# Mutating a nanobody against a helix-turn-helix domain protein

The nanobody covers a surface formed by two helical stretches of its target, a helix-turn-helix domain protein, and the loops beside them. Acidic and basic side chains lie here among hydrophobic ones, and the binder reaches them with its CDR2 and CDR3 loops. All structures and outcomes described are computed, not measured.

Target sequence: MTIGKRIREVRLQNDMSLRDFAELIEVTDTAVMEWEKGISNIPFVCAIEIADRFDVKLNWLAGLED

Starting nanobody: QVQLQESGGGLVQPGGSLRLSCAASGLDVSTNGMGWFRQAPGKEREFVAMIGRILGRTDYADSVKGRFTISRDNGKNTVYLQMDSLKPEDTAVYYCAARTRFGGSPYRPEGVDSWGQGTQVTVSS

Modelled complex:
Amino acid sequence: MTIGKRIREVRLQNDMSLRDFAELIEVTDTAVMEWEKGISNIPFVCAIEIADRFDVKLNWLAGLED
Amino acid sequence: QVQLQESGGGLVQPGGSLRLSCAASGLDVSTNGMGWFRQAPGKEREFVAMIGRILGRTDYADSVKGRFTISRDNGKNTVYLQMDSLKPEDTAVYYCAARTRFGGSPYRPEGVDSWGQGTQVTVSS
Repeated sequence: MTIGKRIREVRLQNDMSLRDFAELIEVTDTAVMEWEKGISNIPFVCAIEIADRFDVKLNWLAGLED
Repeated sequence: QVQLQESGGGLVQPGGSLRLSCAASGLDVSTNGMGWFRQAPGKEREFVAMIGRILGRTDYADSVKGRFTISRDNGKNTVYLQMDSLKPEDTAVYYCAARTRFGGSPYRPEGVDSWGQGTQVTVSS
């Protein structure tokens, strides 16, 4: 599962639109869409924000663990 | 083993304030996800507030945003919920919640692996 698919999984598990998710972590919804589709790479600090707010392991989000 | 004990509930008039406390034992509030849920009669237990285990980021239900503040005191191993501008619709049993495992959602009861016994908050004129 790609990093982008894992970001999408976290967002959808929490019933959030791109806009709601982006607003929570203080980025644009375009940035989140591009991460999810693999168009651009998520910055490391944004991955930490997701891991902190949604209680997921950073290594799992990064694709280093199942 | 893990025990969460809430206190600070009570009866208050609309517009009033209460501060709930959740004293933890058997876990460290500084390294685990912590939060508050509430349950009104005849309704499901609903998310109120959370504080993250890495950066301490907070989030709130839309219905309480701007009125409630979650915080923690690592030295006392205690989590707080400051509730201001209370409304009758805030009437519920409030539960402290701990997430010691990863996965699931901090917004859903299913992701909570330790609950307190609850404290009643009643807002009535």

Residues are numbered sequentially along each chain, not by an antibody scheme. Every mutation is in the binder, and each variant is built on and compared with the best design so far, called the working design.

## Arg57→Asn and Ser105→Asp

Arg57 in CDR2 lies against target Glu49, Asp52 and Arg53, forming a salt bridge with Glu49. Ser105 in CDR3 hydrogen-bonds to target Asn14. Predicted binding by the double variant trails that of the starting design, which is kept.

No reliable pose emerges. Removing a positive charge and adding a negative one may suit the target's acidic residues poorly, but the two effects cannot be separated.

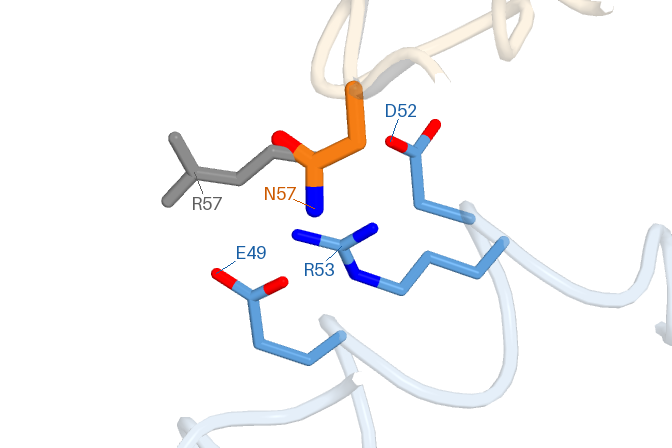
Arg57→Asn, with the variant overlaid on the earlier pose, shows the old side chain in gray, the new in orange, and target Glu49, Asp52 and Arg53 in blue. Throughout, dashed lines are the polar contacts of just the one model drawn; the discussion ignores those that don't recur across predictions.

## Tyr107→Val

Tyr107 in CDR3 rests against target Met16 and Phe54. According to the prediction, valine makes the binder worse at holding the target, so tyrosine stays.

The variant cannot be placed with confidence. A short, branched side chain probably cannot cover this hydrophobic patch as the ring does.

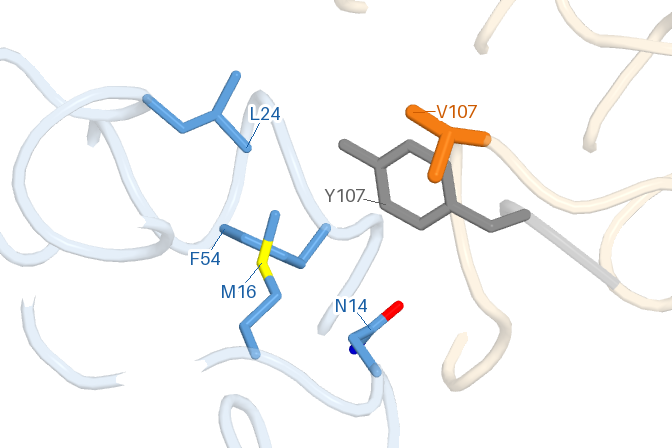
Tyr107→Val beside target Asn14, Met16, Leu24 and Phe54.

## Ser105→Arg

Ser105, the hydrogen-bond partner of target Asn14, now changes alone. The mutation seems to help modelled binding and enters the working design.

The arginine only grazes target Gln13, Asn14 and Phe54, but the backbone of binder Gly104 gains hydrogen bonds to target Gln13, Asn14 and Asp55. The benefit may therefore come from how the loop settles.

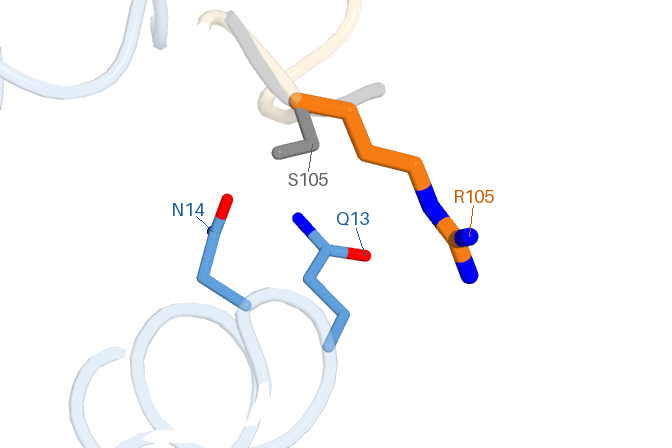
Ser105→Arg near target Gln13 and Asn14.

## Arg99→Lys and Phe102→Tyr

In CDR3, Arg99 forms a salt bridge with target Asp55, while Phe102 lies along target Asp55, Val56 and Lys57. Computed binding falls far behind that of the working design, and both mutations are dropped.

There is no dependable pose to inspect. Lysine keeps the charge but lacks arginine's broad hydrogen-bonding group, and tyrosine adds a hydroxyl that needs room and a partner. Either could be responsible.

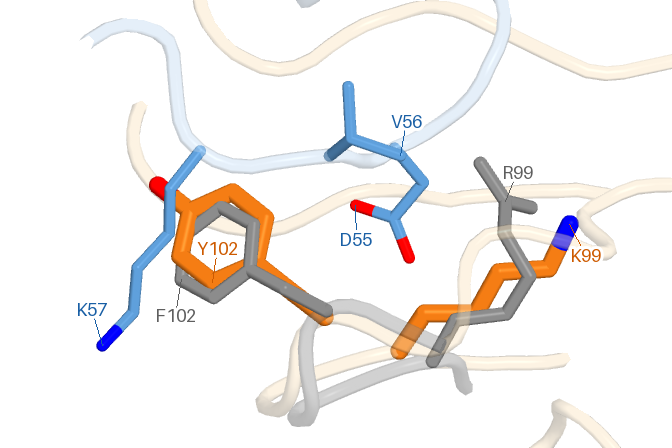
Arg99→Lys and Phe102→Tyr with target Asp55, Val56 and Lys57.

## Phe102→Trp

Phe102, which covers the target loop from Asp55 to Lys57, receives a larger ring system. The prediction is a weaker hold on the target, so phenylalanine stays.

Tryptophan touches the same residues. Binder Gly103 and Arg105 gain contacts with target Gln13, while binder Gly104 loses its backbone hydrogen bond to target Asp55. The extra bulk may shift this version of CDR3 unfavorably.

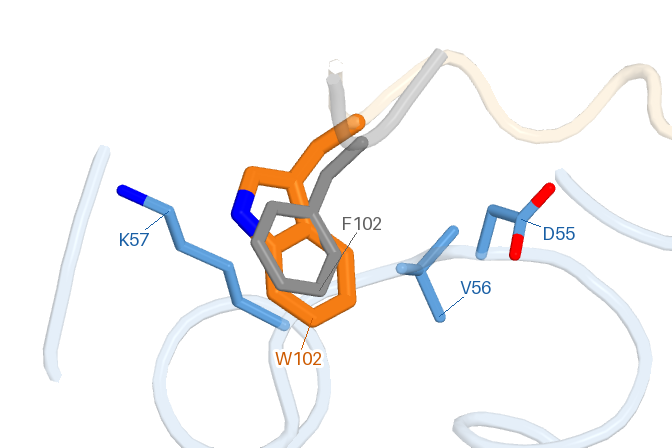
Phe102→Trp beside target Asp55, Val56 and Lys57.

## Leu55→Asn and Arg57→Lys

Leu55 in CDR2 contacts target Ile48, Glu49 and Asp52, and Arg57 pairs with target Glu49. Together the mutations seem to hurt predicted binding badly, and neither is kept.

The modelled placement is uncertain. Plausible causes are the loss of nonpolar packing at position 55, a poorer salt bridge from position 57, or both.

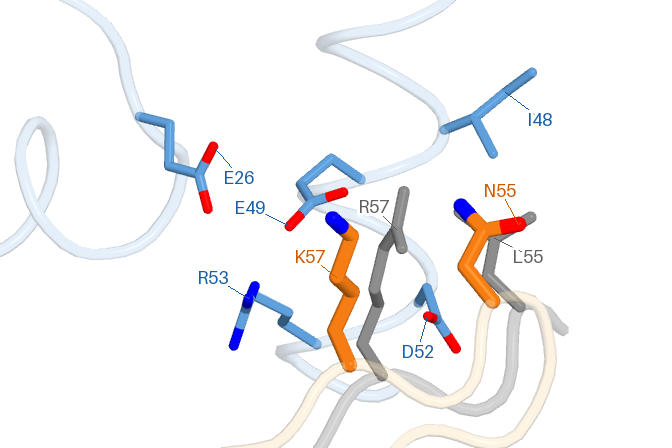
Leu55→Asn and Arg57→Lys with target Ile48, Glu49, Asp52 and Arg53.

## Leu55→Ile and Pro106→Ile

Leu55 sits on the target helix at Ile48, Glu49 and Asp52, while Pro106 in CDR3 meets target Phe54. Predicted binding by this variant far surpasses that of the working design, and both mutations are carried forward.

Ile55 still touches target Ile48 and Asp52, and binder Gly56 gains a backbone hydrogen bond to the latter. Ile106 keeps the Phe54 contact and adds a backbone hydrogen bond to target Asn14. Binder Arg105 now engages target Gln13, while binder Gly104 loses its hydrogen bonds to the target. Replacing proline frees a backbone NH and may let CDR3 fit better, although neither mutation can be credited alone.

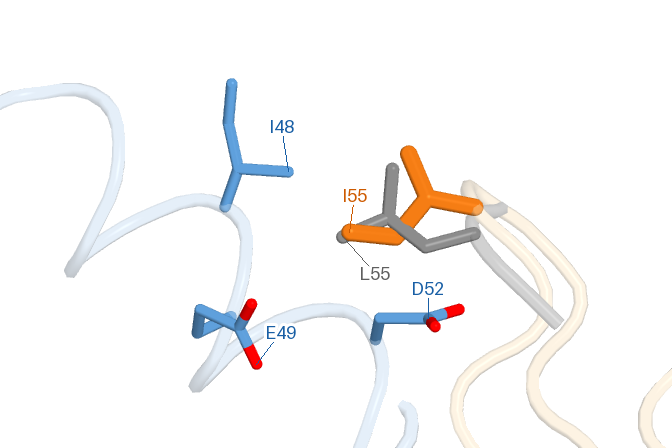
Leu55→Ile beside target Ile48, Glu49 and Asp52.

## Ile54→Leu and Arg105→Ser

Ile54 in CDR2 touches target Ala51 and Asp52. Arg105 hydrogen-bonds to the backbone of target Gln13 and forms a salt bridge with target Asp15. According to the prediction, this pair loosens the binder's hold, so it is set aside.

Leu54 keeps isoleucine's contacts. Ser105 returns to target Asn14, and binder Tyr107 gains packing against target Asn14 and Met16. Losing arginine's reach and charge is a likely cost, though leucine may contribute.

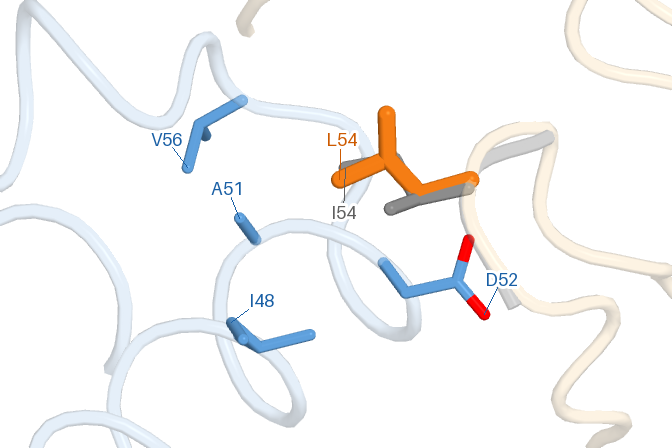
Ile54→Leu among target Ile48, Ala51, Asp52 and Val56.

## Asp59→Leu

Asp59 in CDR2 only brushes target Leu24. Leucine here seems to hurt computed binding greatly, and aspartate is retained.

Leu59 does pack against target Leu24, but binder Arg105 loses its salt bridge to target Asp15. The aspartate may also have complemented the charge of nearby target Arg53. An added hydrophobic contact need not improve the whole interface.

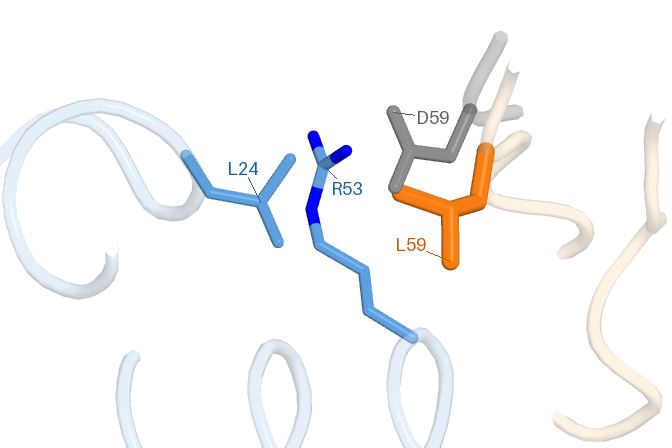
Asp59→Leu near target Leu24 and Arg53.

## Ile55→Asn

Ile55 lies against target Ile48 and Asp52. Modelled binding by the asparagine variant lags far behind that of the working design, which is unchanged.

No trustworthy pose results. Since leucine and isoleucine both fit here and both asparagine variants fare poorly, the surface around target Ile48 probably needs a nonpolar partner.

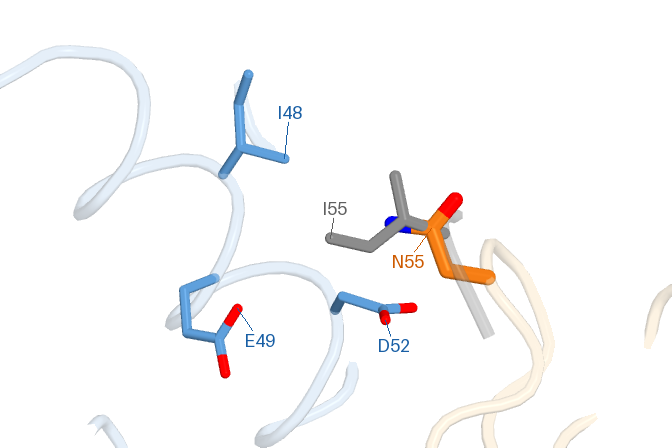
Ile55→Asn beside target Ile48, Glu49 and Asp52.

## Gly52→His

Binder Gly52 in CDR2 makes only glancing contact with target Asp52. Histidine is predicted to make the binder much worse at holding the target, so glycine remains.

The complex has no well-defined arrangement. A ring in place of glycine may crowd or reshape the loop whose backbone grips target Asp52.

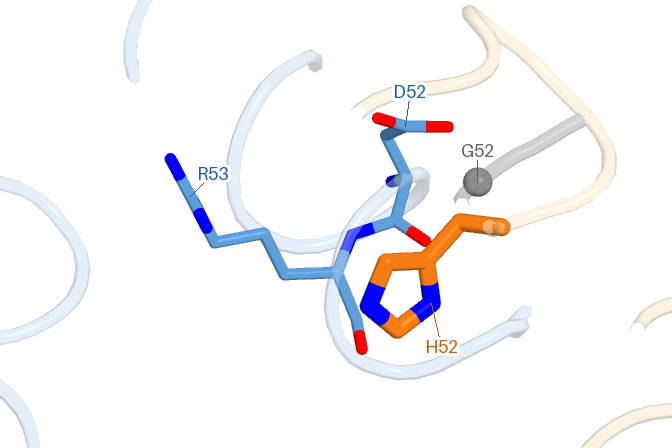
Gly52→His near target Asp52 and Arg53.

## Arg99→Ser and Arg105→Lys

Arg99 and Arg105 form salt bridges with target Asp55 and Asp15, respectively. Changing both seems very damaging to predicted binding, and the arginines stay.

The new contacts cannot be reliably assigned. Serine cannot replace the first salt bridge, and lysine may reproduce arginine's hydrogen bonds poorly, but their shares of the loss are unknown.

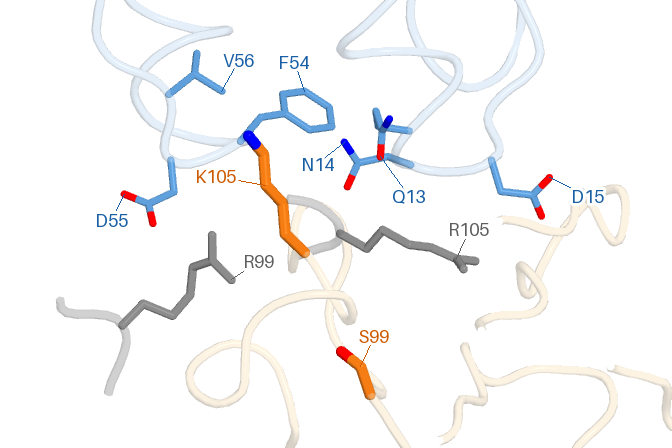
Arg99→Ser and Arg105→Lys with target Gln13, Asn14, Asp15, Phe54, Asp55 and Val56.

## Arg101→Asn

Arg101 in CDR3 scarcely reaches target Asp55. Computed binding by this variant falls well short of that of the working design, a large loss, and the mutation is discarded.

Asn101 is similarly peripheral. Binder Gly104 regains its backbone bond to target Asp55, but binder Arg105 loses its contacts with target Gln13 and Asp15. Arg101 may act indirectly, through the loop's shape or charge.

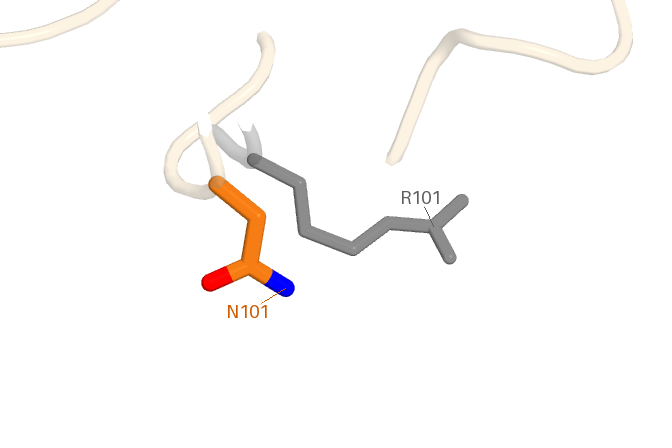
Arg101→Asn, with no target residue close enough to draw.

## Phe102→Trp

Phe102 still lies along target Asp55, Val56 and Lys57, now in a binder carrying Ile55 and Ile106. According to the prediction, tryptophan makes this binder better at holding the target, and it joins the working design.

The ring touches the same residues, so the contacts do not explain the gain. One possibility is that the Gly104 backbone bond that tryptophan disrupted earlier is already absent, letting the larger ring fit without that cost.

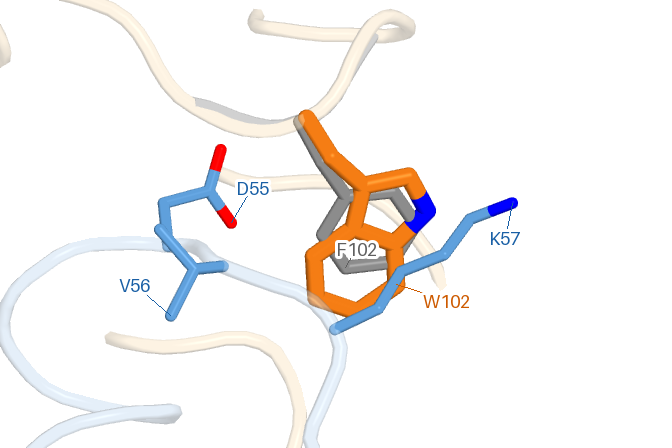
Phe102→Trp alongside target Asp55, Val56 and Lys57.

## Tyr107→Asn

Tyr107 now only skims target Asn14, Met16, Leu24 and Phe54. Asparagine seems to hurt modelled binding severely and is not adopted.

Asn107 makes no consistent target contact. Binder Arg105 shifts from target Gln13 to Phe54, and binder Arg99 loses its packing on target Asp55. Together with the valine result, this suggests that the large ring helps position CDR3.

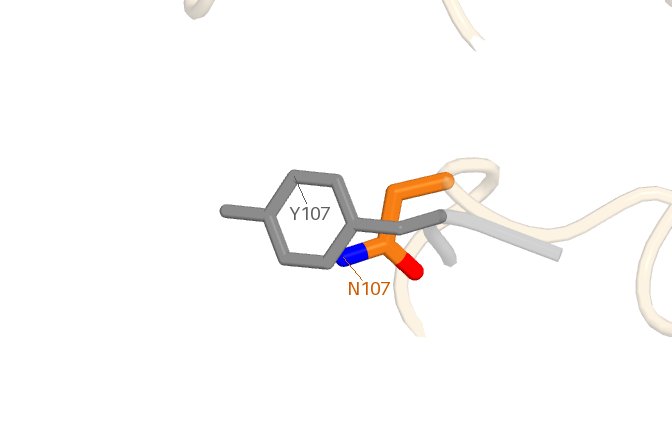
Tyr107→Asn, with the earlier binder overlaid on the new pose and no target residue near enough to draw.

## Ile106→Leu

Ile106 rests on target Phe54 and hydrogen-bonds through its backbone to target Asn14. Predicted binding by the leucine variant trails that of the working design by a wide margin, so isoleucine stays.

Leu106 has no stable contact with the target, and binder Arg99 and Arg105 change as in the preceding variant. Leucine also has a backbone NH, so that feature alone is insufficient. Isoleucine's branching next to the backbone may, like proline's ring, help constrain the loop.

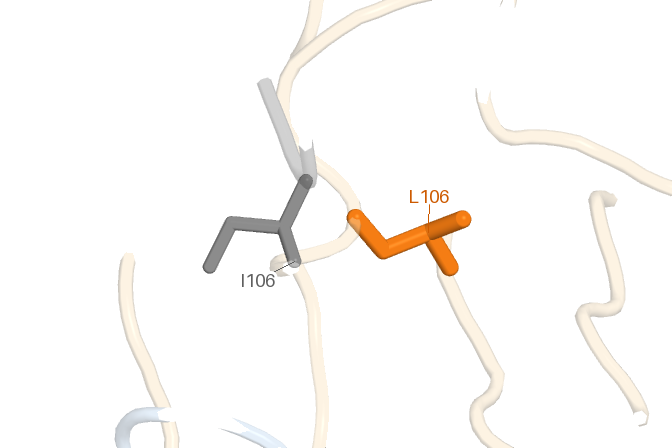
Ile106→Leu, with the earlier binder overlaid on the new pose and no target residue within drawing distance.

## Leu55→Ile, Phe102→Trp, Ser105→Arg and Pro106→Ile together

The best design overall carries these four mutations. Its predicted binding is far better than that of the starting nanobody, and its interface is modelled with confidence.

Final nanobody: QVQLQESGGGLVQPGGSLRLSCAASGLDVSTNGMGWFRQAPGKEREFVAMIGRIIGRTDYADSVKGRFTISRDNGKNTVYLQMDSLKPEDTAVYYCAARTRWGGRIYRPEGVDSWGQGTQVTVSS

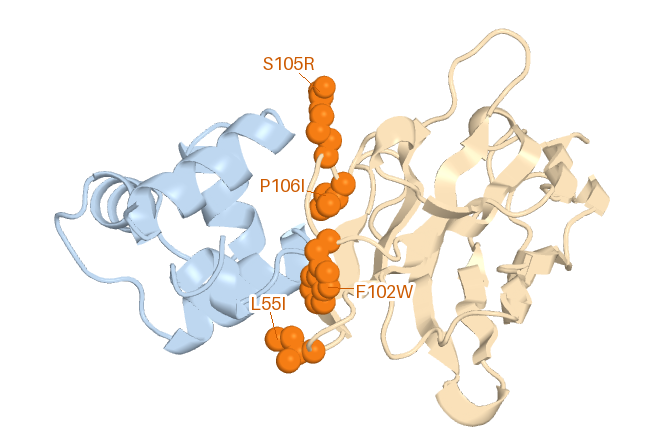
The whole final complex, with the target pale blue, the binder pale orange and the side chains that differ from the start as orange spheres.

## What this target wants from a binder

The predictions favor a CDR2 whose backbone, from position 53 to 57, hydrogen-bonds to target Asp52. Nonpolar side chains at binder positions 54 and 55, both isoleucine in the best design, cover target Ala51 and Ile48, while binder Arg53 and Arg57 pair with target Asp55 and Glu49.

In CDR3, they favor arginines at positions 99 and 105, facing target Asp55 and Asp15, and isoleucine at 106 against target Phe54. An aromatic ring at 102 covers the target loop from Asp55 to Lys57, with tryptophan preferred only in the design carrying Ile55 and Ile106.

The predictions argue against asparagine at binder position 55, bulk at 52 and leucine at 106. They also favor keeping binder Asp59, Arg101 and Tyr107, which touch the target only lightly but may support the residues that carry the interface.